# Reshaping a minibinder against an ESAT-6-like protein

The starting design is an 89-residue minibinder with three helices, lying along the helices of an ESAT-6-like protein from Streptosporangiales. Every structure and binding effect here is computed by a prediction model, not measured.

Target: MAQVSEKDLNEAIQWIGESAERIRGIQRTLDTANTDLNVSWQGDSRRAFIRVHQIWHERIDKILQTLIDLSESIRQANTNYRAFNEQAVQEISRIEQLLNAGMPSSMR

Starting binder: MSAAALAALISSAGDDDDDDDDKDAKIARAAREISRNMDLLADLVDNLFDGVLRKGMSPDEIEERLDEPDKYLDRIEDKVEEIKEAVRR

In silico complex, binder last:
């Protein structure tokens, strides 16, 4: 029983990291769709879609930042589990790398 | 974030009420669903953050709720594919 909560903490952090990877993948798919649409689609609807696509980028960036904040809150509430804390730092860094790679204004 | 951009896309497509040239309407509906599911995902993540910060939500509760992000992400991916198909015709 004493090890069950640390194992659950490790699984939660890993799930958060895997979710962040998947969210970043959706962002890449949306970027590809937007590029493909630019070849064949013109007019006011295209311009409106471009703005919506930018909003999606901003939403994804916020979700990733909140996942970082969530992971950090879990880590800070459980500082007595040293191995978990080392794992959580690694997963938080992974999410930060995803966020930096996806930033709309400077990273692409 | 600006609901005005989504409303503009919907308005530009919403006057087309039938026919098979209505790719703008298909794209607008798919974009609406993408935006809706992103909002649901953001709310879920915010609620998890509050649950941990304020109520000490257990790791089991967090992990159970992480199945919900997969559902929203699946729906977003499906709608993105619908947009790609609607434009490619």
């Amino acid at each position: 029983m004493a090890q069950v909560s640390e194992k659950d903490l490790n699984e939660a952090i890993q799930w958060i990291g895997e979710s962040a990877e998947r969210i970043r993948g959706i962002q890449r798919t949306l970027d590809t769709a937007n590029t493909d649409l630019n070849v064949s689609w013109q007019g006011d609807s295209r311009r409106a879609f471009i703005r919506v696509h930018q909003i999606w980028h901003e939403r994804i960036d916020k979700i990733l930042q909140t996942l970082i904040d969530l992971s950090e809150s879990i880590r800070q509430a459980n500082t007595n589990y040293r191995a978990f804390n080392e794992q959580a730092v690694q997963e938080i860094s992974r999410i930060e790398q995803l966020l930096n790679a996806g930033m709309p204004s400077s990273m692409r | 974030m600006s609901a005005a951009a989504l409303a503009a896309l919907i308005s530009s497509a919403g006057d087309d009420d039938d026919d098979d040239d209505d790719k703008d309407a298909k794209i607008a509906r798919a974009a609406r669903e993408i935006s809706r599911n992103m909002d649901l995902l953001a709310d879920l993540v915010d609620n998890l953050f509050d649950g941990v910060l304020r109520k000490g939500m257990s790791p089991d509760e967090i992990e159970e709720r992480l199945d919900e992000p997969d559902k929203y992400l699946d729906r977003i991916e499906d709608k993105v594919e619908e947009i790609k198909e609607a434009v490619r015709r």

Binder helix 2 follows a hydrophobic strip from target W41 through W56 and I63 to I74. Helix 3 covers target W15, I23, I26 and L30 and gathers acidic side chains around target R22. Helix 1 makes little contact. Each mutant is compared with its parent sequence, the best design so far.

## M1I+K23S+D39W+L66D

Binder M1 rests on target I55, D39 forms a salt bridge with target R59, L66 meets target W15, and K23 has no regular partner. Predicted affinity falls, and no reliable pose emerges. Losing the bridge or placing an acid against tryptophan could contribute.

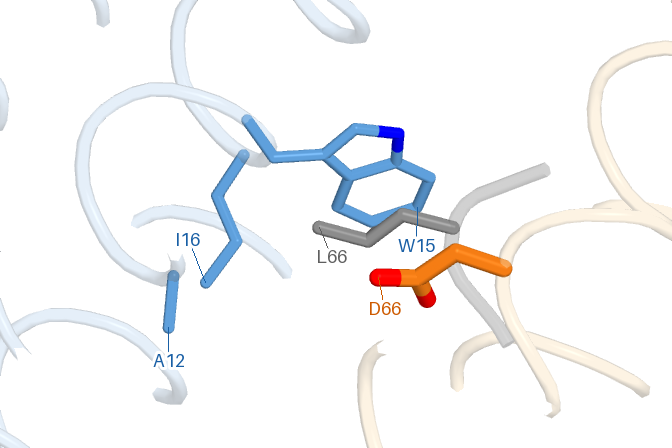
L66D beside target A12, W15 and I16, with the old side chain gray, the new one orange and target residues blue. Each close-up shows one of several predicted models, with close polar atoms joined by dashes; the discussion ignores those that don't recur across predictions.

## V45Q+D70Y+V80A+I83V

Binder V45 sits against target T66 and L67, D70 pairs with target R22, V80 meets target T29 and L30, and I83 only grazes the target. The mutant is predicted to destabilize the complex. Its placement is uncertain, but polar glutamine may suit the hydrophobic strip poorly.

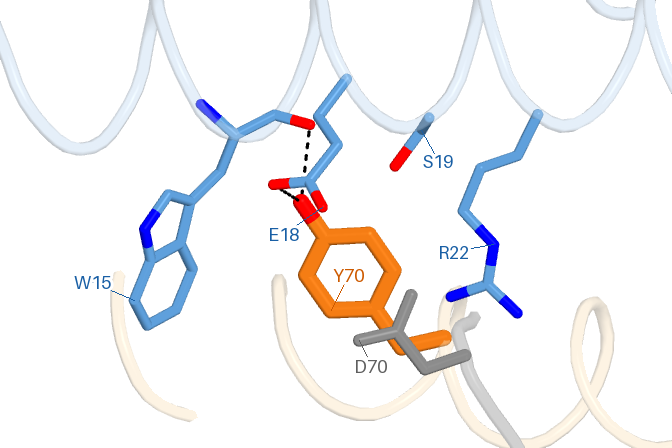
D70Y with target W15, E18, S19 and R22.

## A5F+L48T+L53T+D67W

Binder L48 leans on target L70, while A5, L53 and D67 brush target R51, S73 and W15, respectively. These substitutions are predicted to diminish binding. Without a dependable pose, weaker packing at target L70 is only a guess.

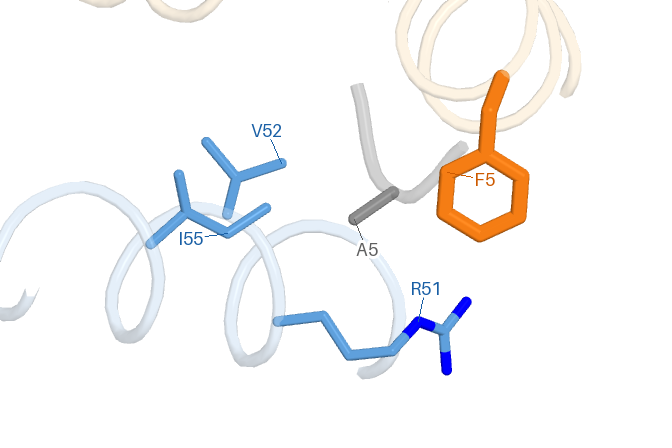
A5F, overlaid on the parent's pose, near target R51, V52 and I55.

## A8I+D74Q

Binder A8 makes no lasting contact, and D74 bridges to target R22. The pair is inferior by the score and cannot be placed with confidence. Neutralizing the acid is a plausible cause, though A8I may contribute.

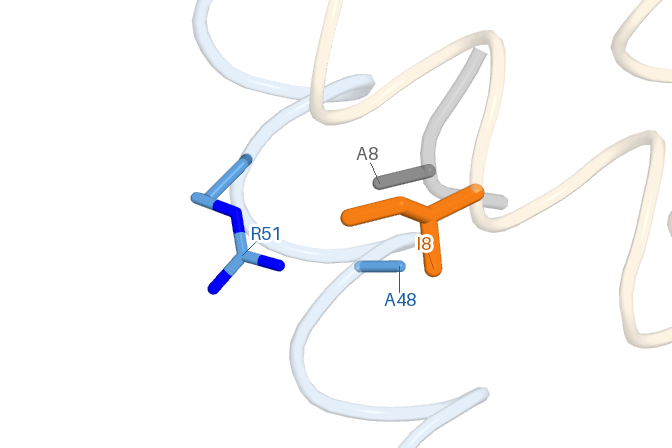
A8I near target A48 and R51.

## S35K+D70K

Lysines replace binder S35, which hydrogen-bonds to target W56, and D70, a partner of target R22. Predicted affinity drops. The pose is unresolved, but one lysine might crowd the tryptophan and the other repel the arginine.

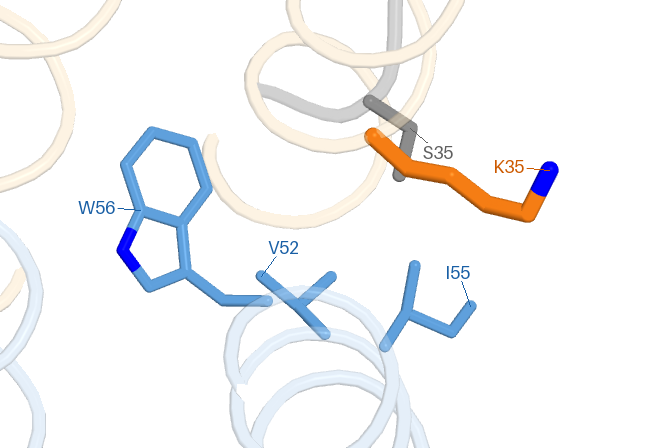
S35K beside target V52, I55 and W56.

## A8D+E63H+D70F

Binder A8 has no steady partner, E63 lies near the like-charged target E11, and D70 pairs with target R22. Predicted affinity is about unchanged, so the starting design remains the parent sequence.

H63 hydrogen-bonds to target E11, and F70 lies against target W15, E18 and R22. These gains may offset the lost salt bridge.

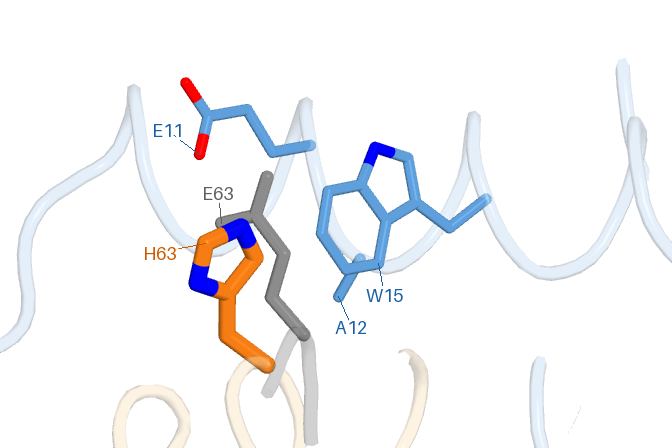
E63H with target E11, A12 and W15.

## F49D+L73I+V80A

Binder F49 covers target D69, L70 and S73; L73 meets target R22 and I23; V80 touches target T29 and L30. The combination is predicted to boost binding greatly and becomes the parent sequence.

D49 hydrogen-bonds to target S73 despite the nearby charge of target D69. I73 also reaches target S19, and A80 keeps valine's partners. The hydrogen bond and adjusted packing may both help, but their effects cannot be separated.

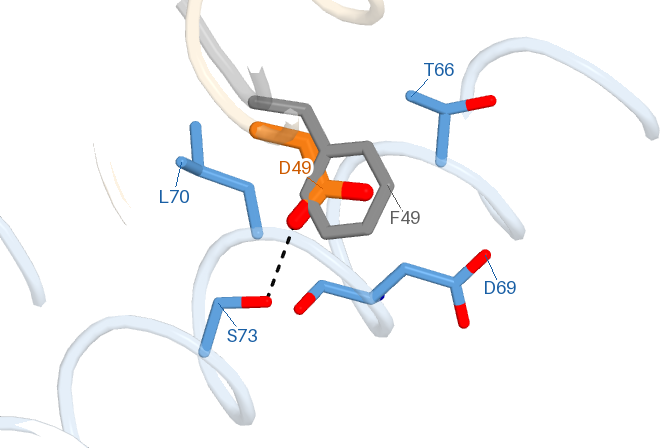
F49D with target T66, D69, L70 and S73.

## L9Y+K23T+D39Y+A80E

Binder L9 touches target A48 and F49, K23 lacks a partner, D39 bridges to target R59, and A80 faces target T29 and L30. Predicted affinity falls sharply, leaving no trustworthy pose. A lost bridge and a charge beside target L30 are possible causes.

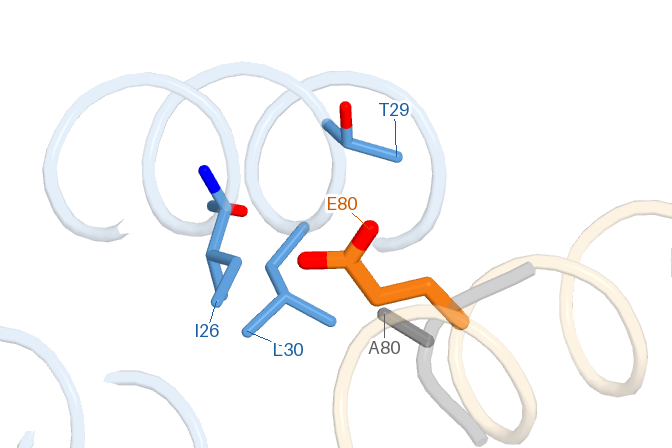
A80E near target I26, T29 and L30.

## S2K+L9Y+I62Q

Binder S2 skims target I55, L9 meets target A48 and F49, and I62 rests on target I74. By the score, this mutant is inferior.

Y9 keeps only target A48, while Q62 trades target I74 for a hydrogen bond to the backbone of target D8. That bond may not repay the lost hydrophobic packing.

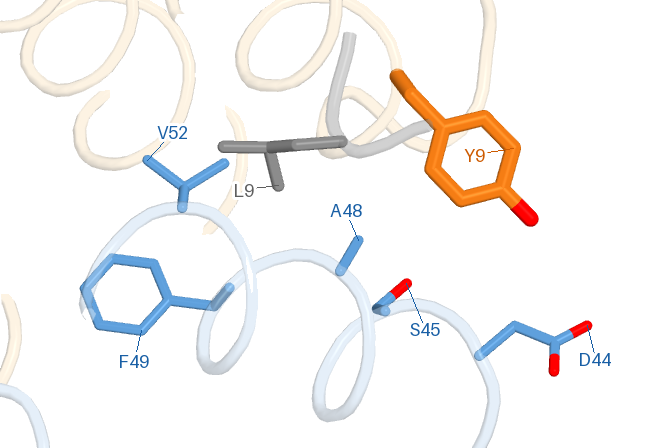
L9Y with target A48, F49 and V52.

## D24A+V52A+P59A+I73L

Binder D24 hydrogen-bonds to target W41, V52 meets target S73 and I74, P59 touches target S5 and L9, and I73 contacts target S19, R22 and I23. The set is predicted to destabilize the complex severely. No pose is convincing, but the alanines probably strip contacts from both ends of the interface.

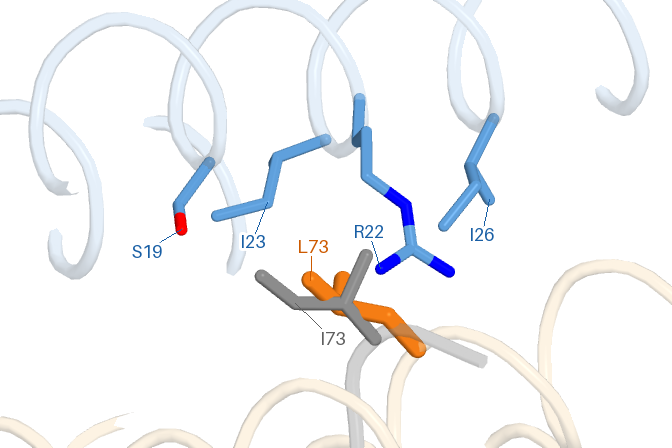
I73L among target S19, R22, I23 and I26.

## L9R+V45N+V52M

Binder L9 lies on target A48 and F49, V45 on target T66 and L67, and V52 on target S73 and I74. A steep fall in predicted affinity follows. The pose is uncertain, though a polar residue at binder position 45 is again a suspect.

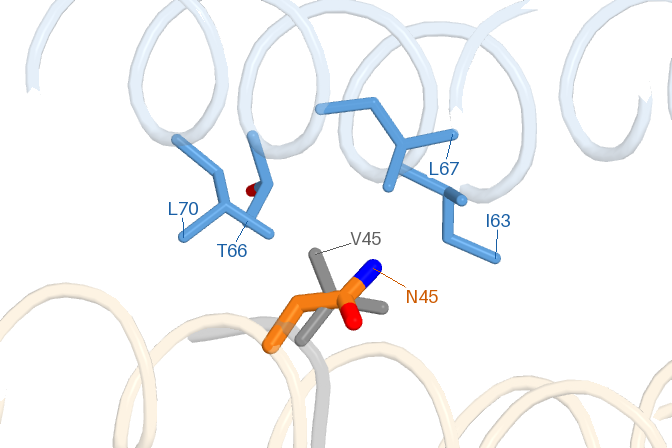
V45N beside target I63, T66, L67 and L70.

## A28L+P59I+L66K+R89Q

Binder P59 touches target S5 and L9, and L66 covers target A12, W15 and I16. Neither A28 nor R89 has a consistent contact. Predicted affinity rises, and all four substitutions join the parent sequence.

I59 spreads across target D8, L9, A12 and I74, K66 retains target W15, and L28 grazes target S45. Isoleucine's broader packing may help, while lysine's long hydrocarbon stem can still lie against tryptophan.

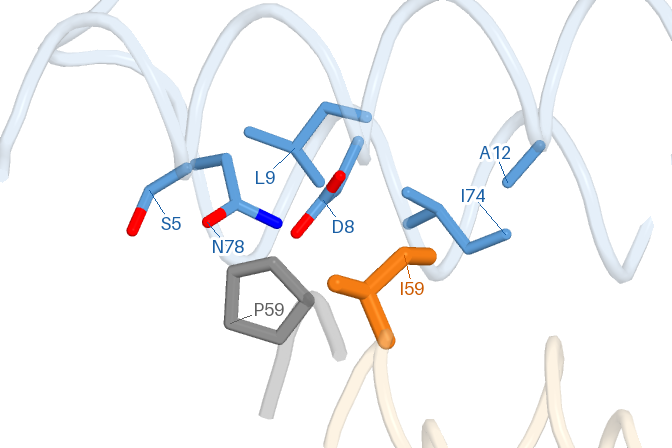
P59I with target S5, D8, L9, A12 and I74.

## D49L+I73T

Binder D49 hydrogen-bonds to target S73 beside target D69 and L70, while I73 contacts target S19, R22 and I23. Together the substitutions are predicted to diminish binding greatly.

L49 meets target T66, D69 and L70 but loses the hydrogen bond, and T73 touches only target I26. These losses apparently outweigh any relief of charge repulsion.

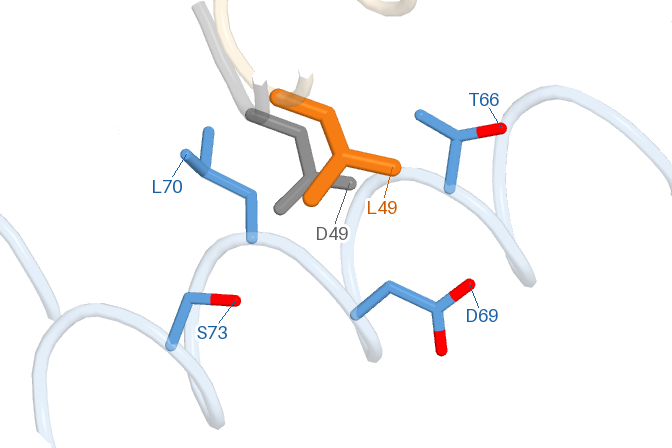
D49L with target T66, D69, L70 and S73.

## A42L+L53E+E77H

Binder A42 meets target I63, L53 brushes target S73, and E77 bridges to target R22 while touching target I26. Predicted affinity holds roughly level, and the parent sequence stays.

L42 adds target K62, but binder positions 70 and 77 lose their bridges to target R22. Gains and losses may cancel.

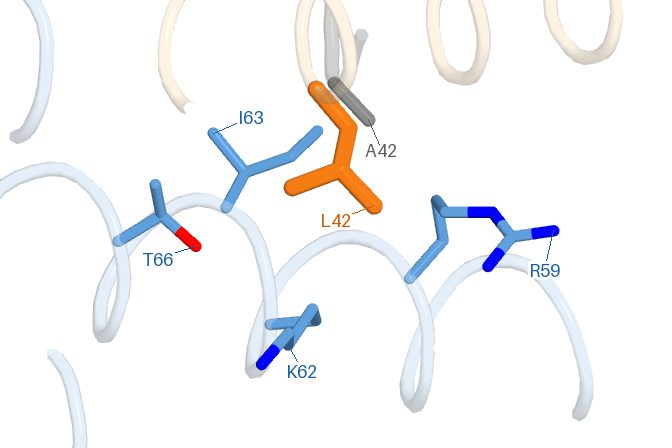
A42L near target R59, K62, I63 and T66.

## S35M+D39E+L53T+D70Y

Binder S35 hydrogen-bonds to target W56, D39 pairs with target R59, L53 skims target S73, and D70 engages target W15 and R22. This mutant is predicted to destabilize the complex.

E39 keeps its bridge, while T53 and Y70 hydrogen-bond to target S73 and E18, respectively. However, M35 loses the bond to target W56 and Y70 the bridge to target R22, which may cost more.

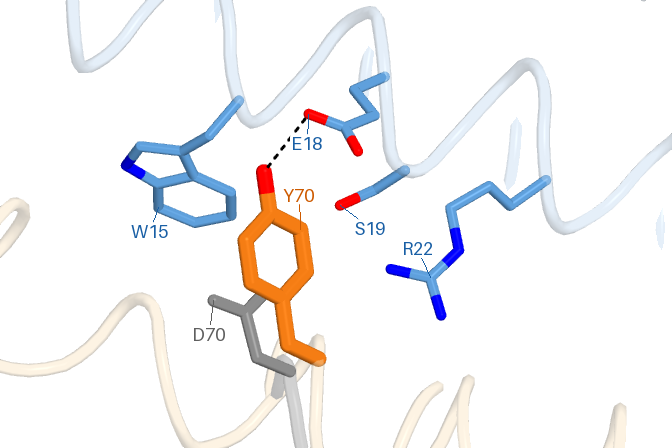
D70Y beside target W15, E18, S19 and R22.

## L53K+I76L

Binder L53 lightly touches target S73, and I76 rests on target I26. The pair is superior by the score and is carried forward.

Both positions keep their partners. Elsewhere, binder K84 gains target T32, while some helix 1 contacts and D70's salt bridge disappear. These contacts do not explain the improvement.

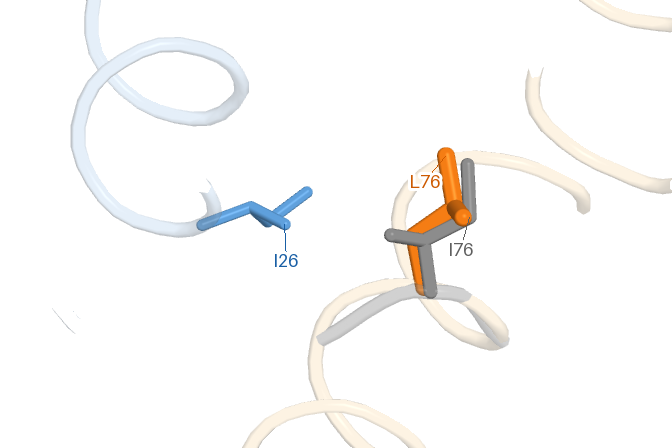
I76L against target I26.

## F49D+L73I+V80A+A28L+P59I+L66K+R89Q+L53K+I76L

The best design overall carries these nine substitutions, with a confidently modelled interface and predicted affinity far above the start.

Final binder: MSAAALAALISSAGDDDDDDDDKDAKILRAAREISRNMDLLADLVDNLDDGVKRKGMSIDEIEERKDEPDKYIDRLEDKAEEIKEAVRQ

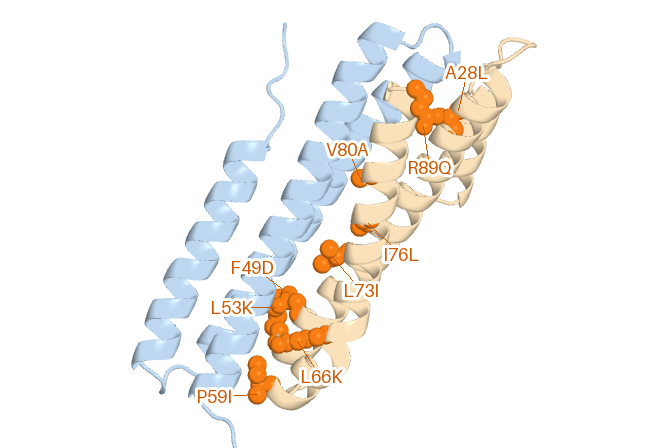
The final complex, with the target pale blue, the binder pale orange and substituted side chains as orange spheres.

## What this target wants

The predictions favor a long hydrophobic face. Binder I27, A31, I34, M38, L41, V45, L48 and V52 supply it on helix 2, and I59, I62, I73, L76 and A80 on helix 3. Isoleucine at 59 and 73 accompanies gains, and a small side chain suffices at 80. Leucine or lysine at 66 can cover target W15.

The favored designs also place polar groups precisely: binder D24 with target W41, S35 with target W56, D39 with target R59, D49 with target S73, and D74 and E77 with target R22. Binder D70's salt bridge appears dispensable.

The predictions discourage polar replacements at binder positions 45, 48, 62 and 73, acids at 66 and 80, long side chains at 35, aromatics at 39, and tyrosine or arginine at 9. Because every mutant combines substitutions, each of these preferences remains an inference.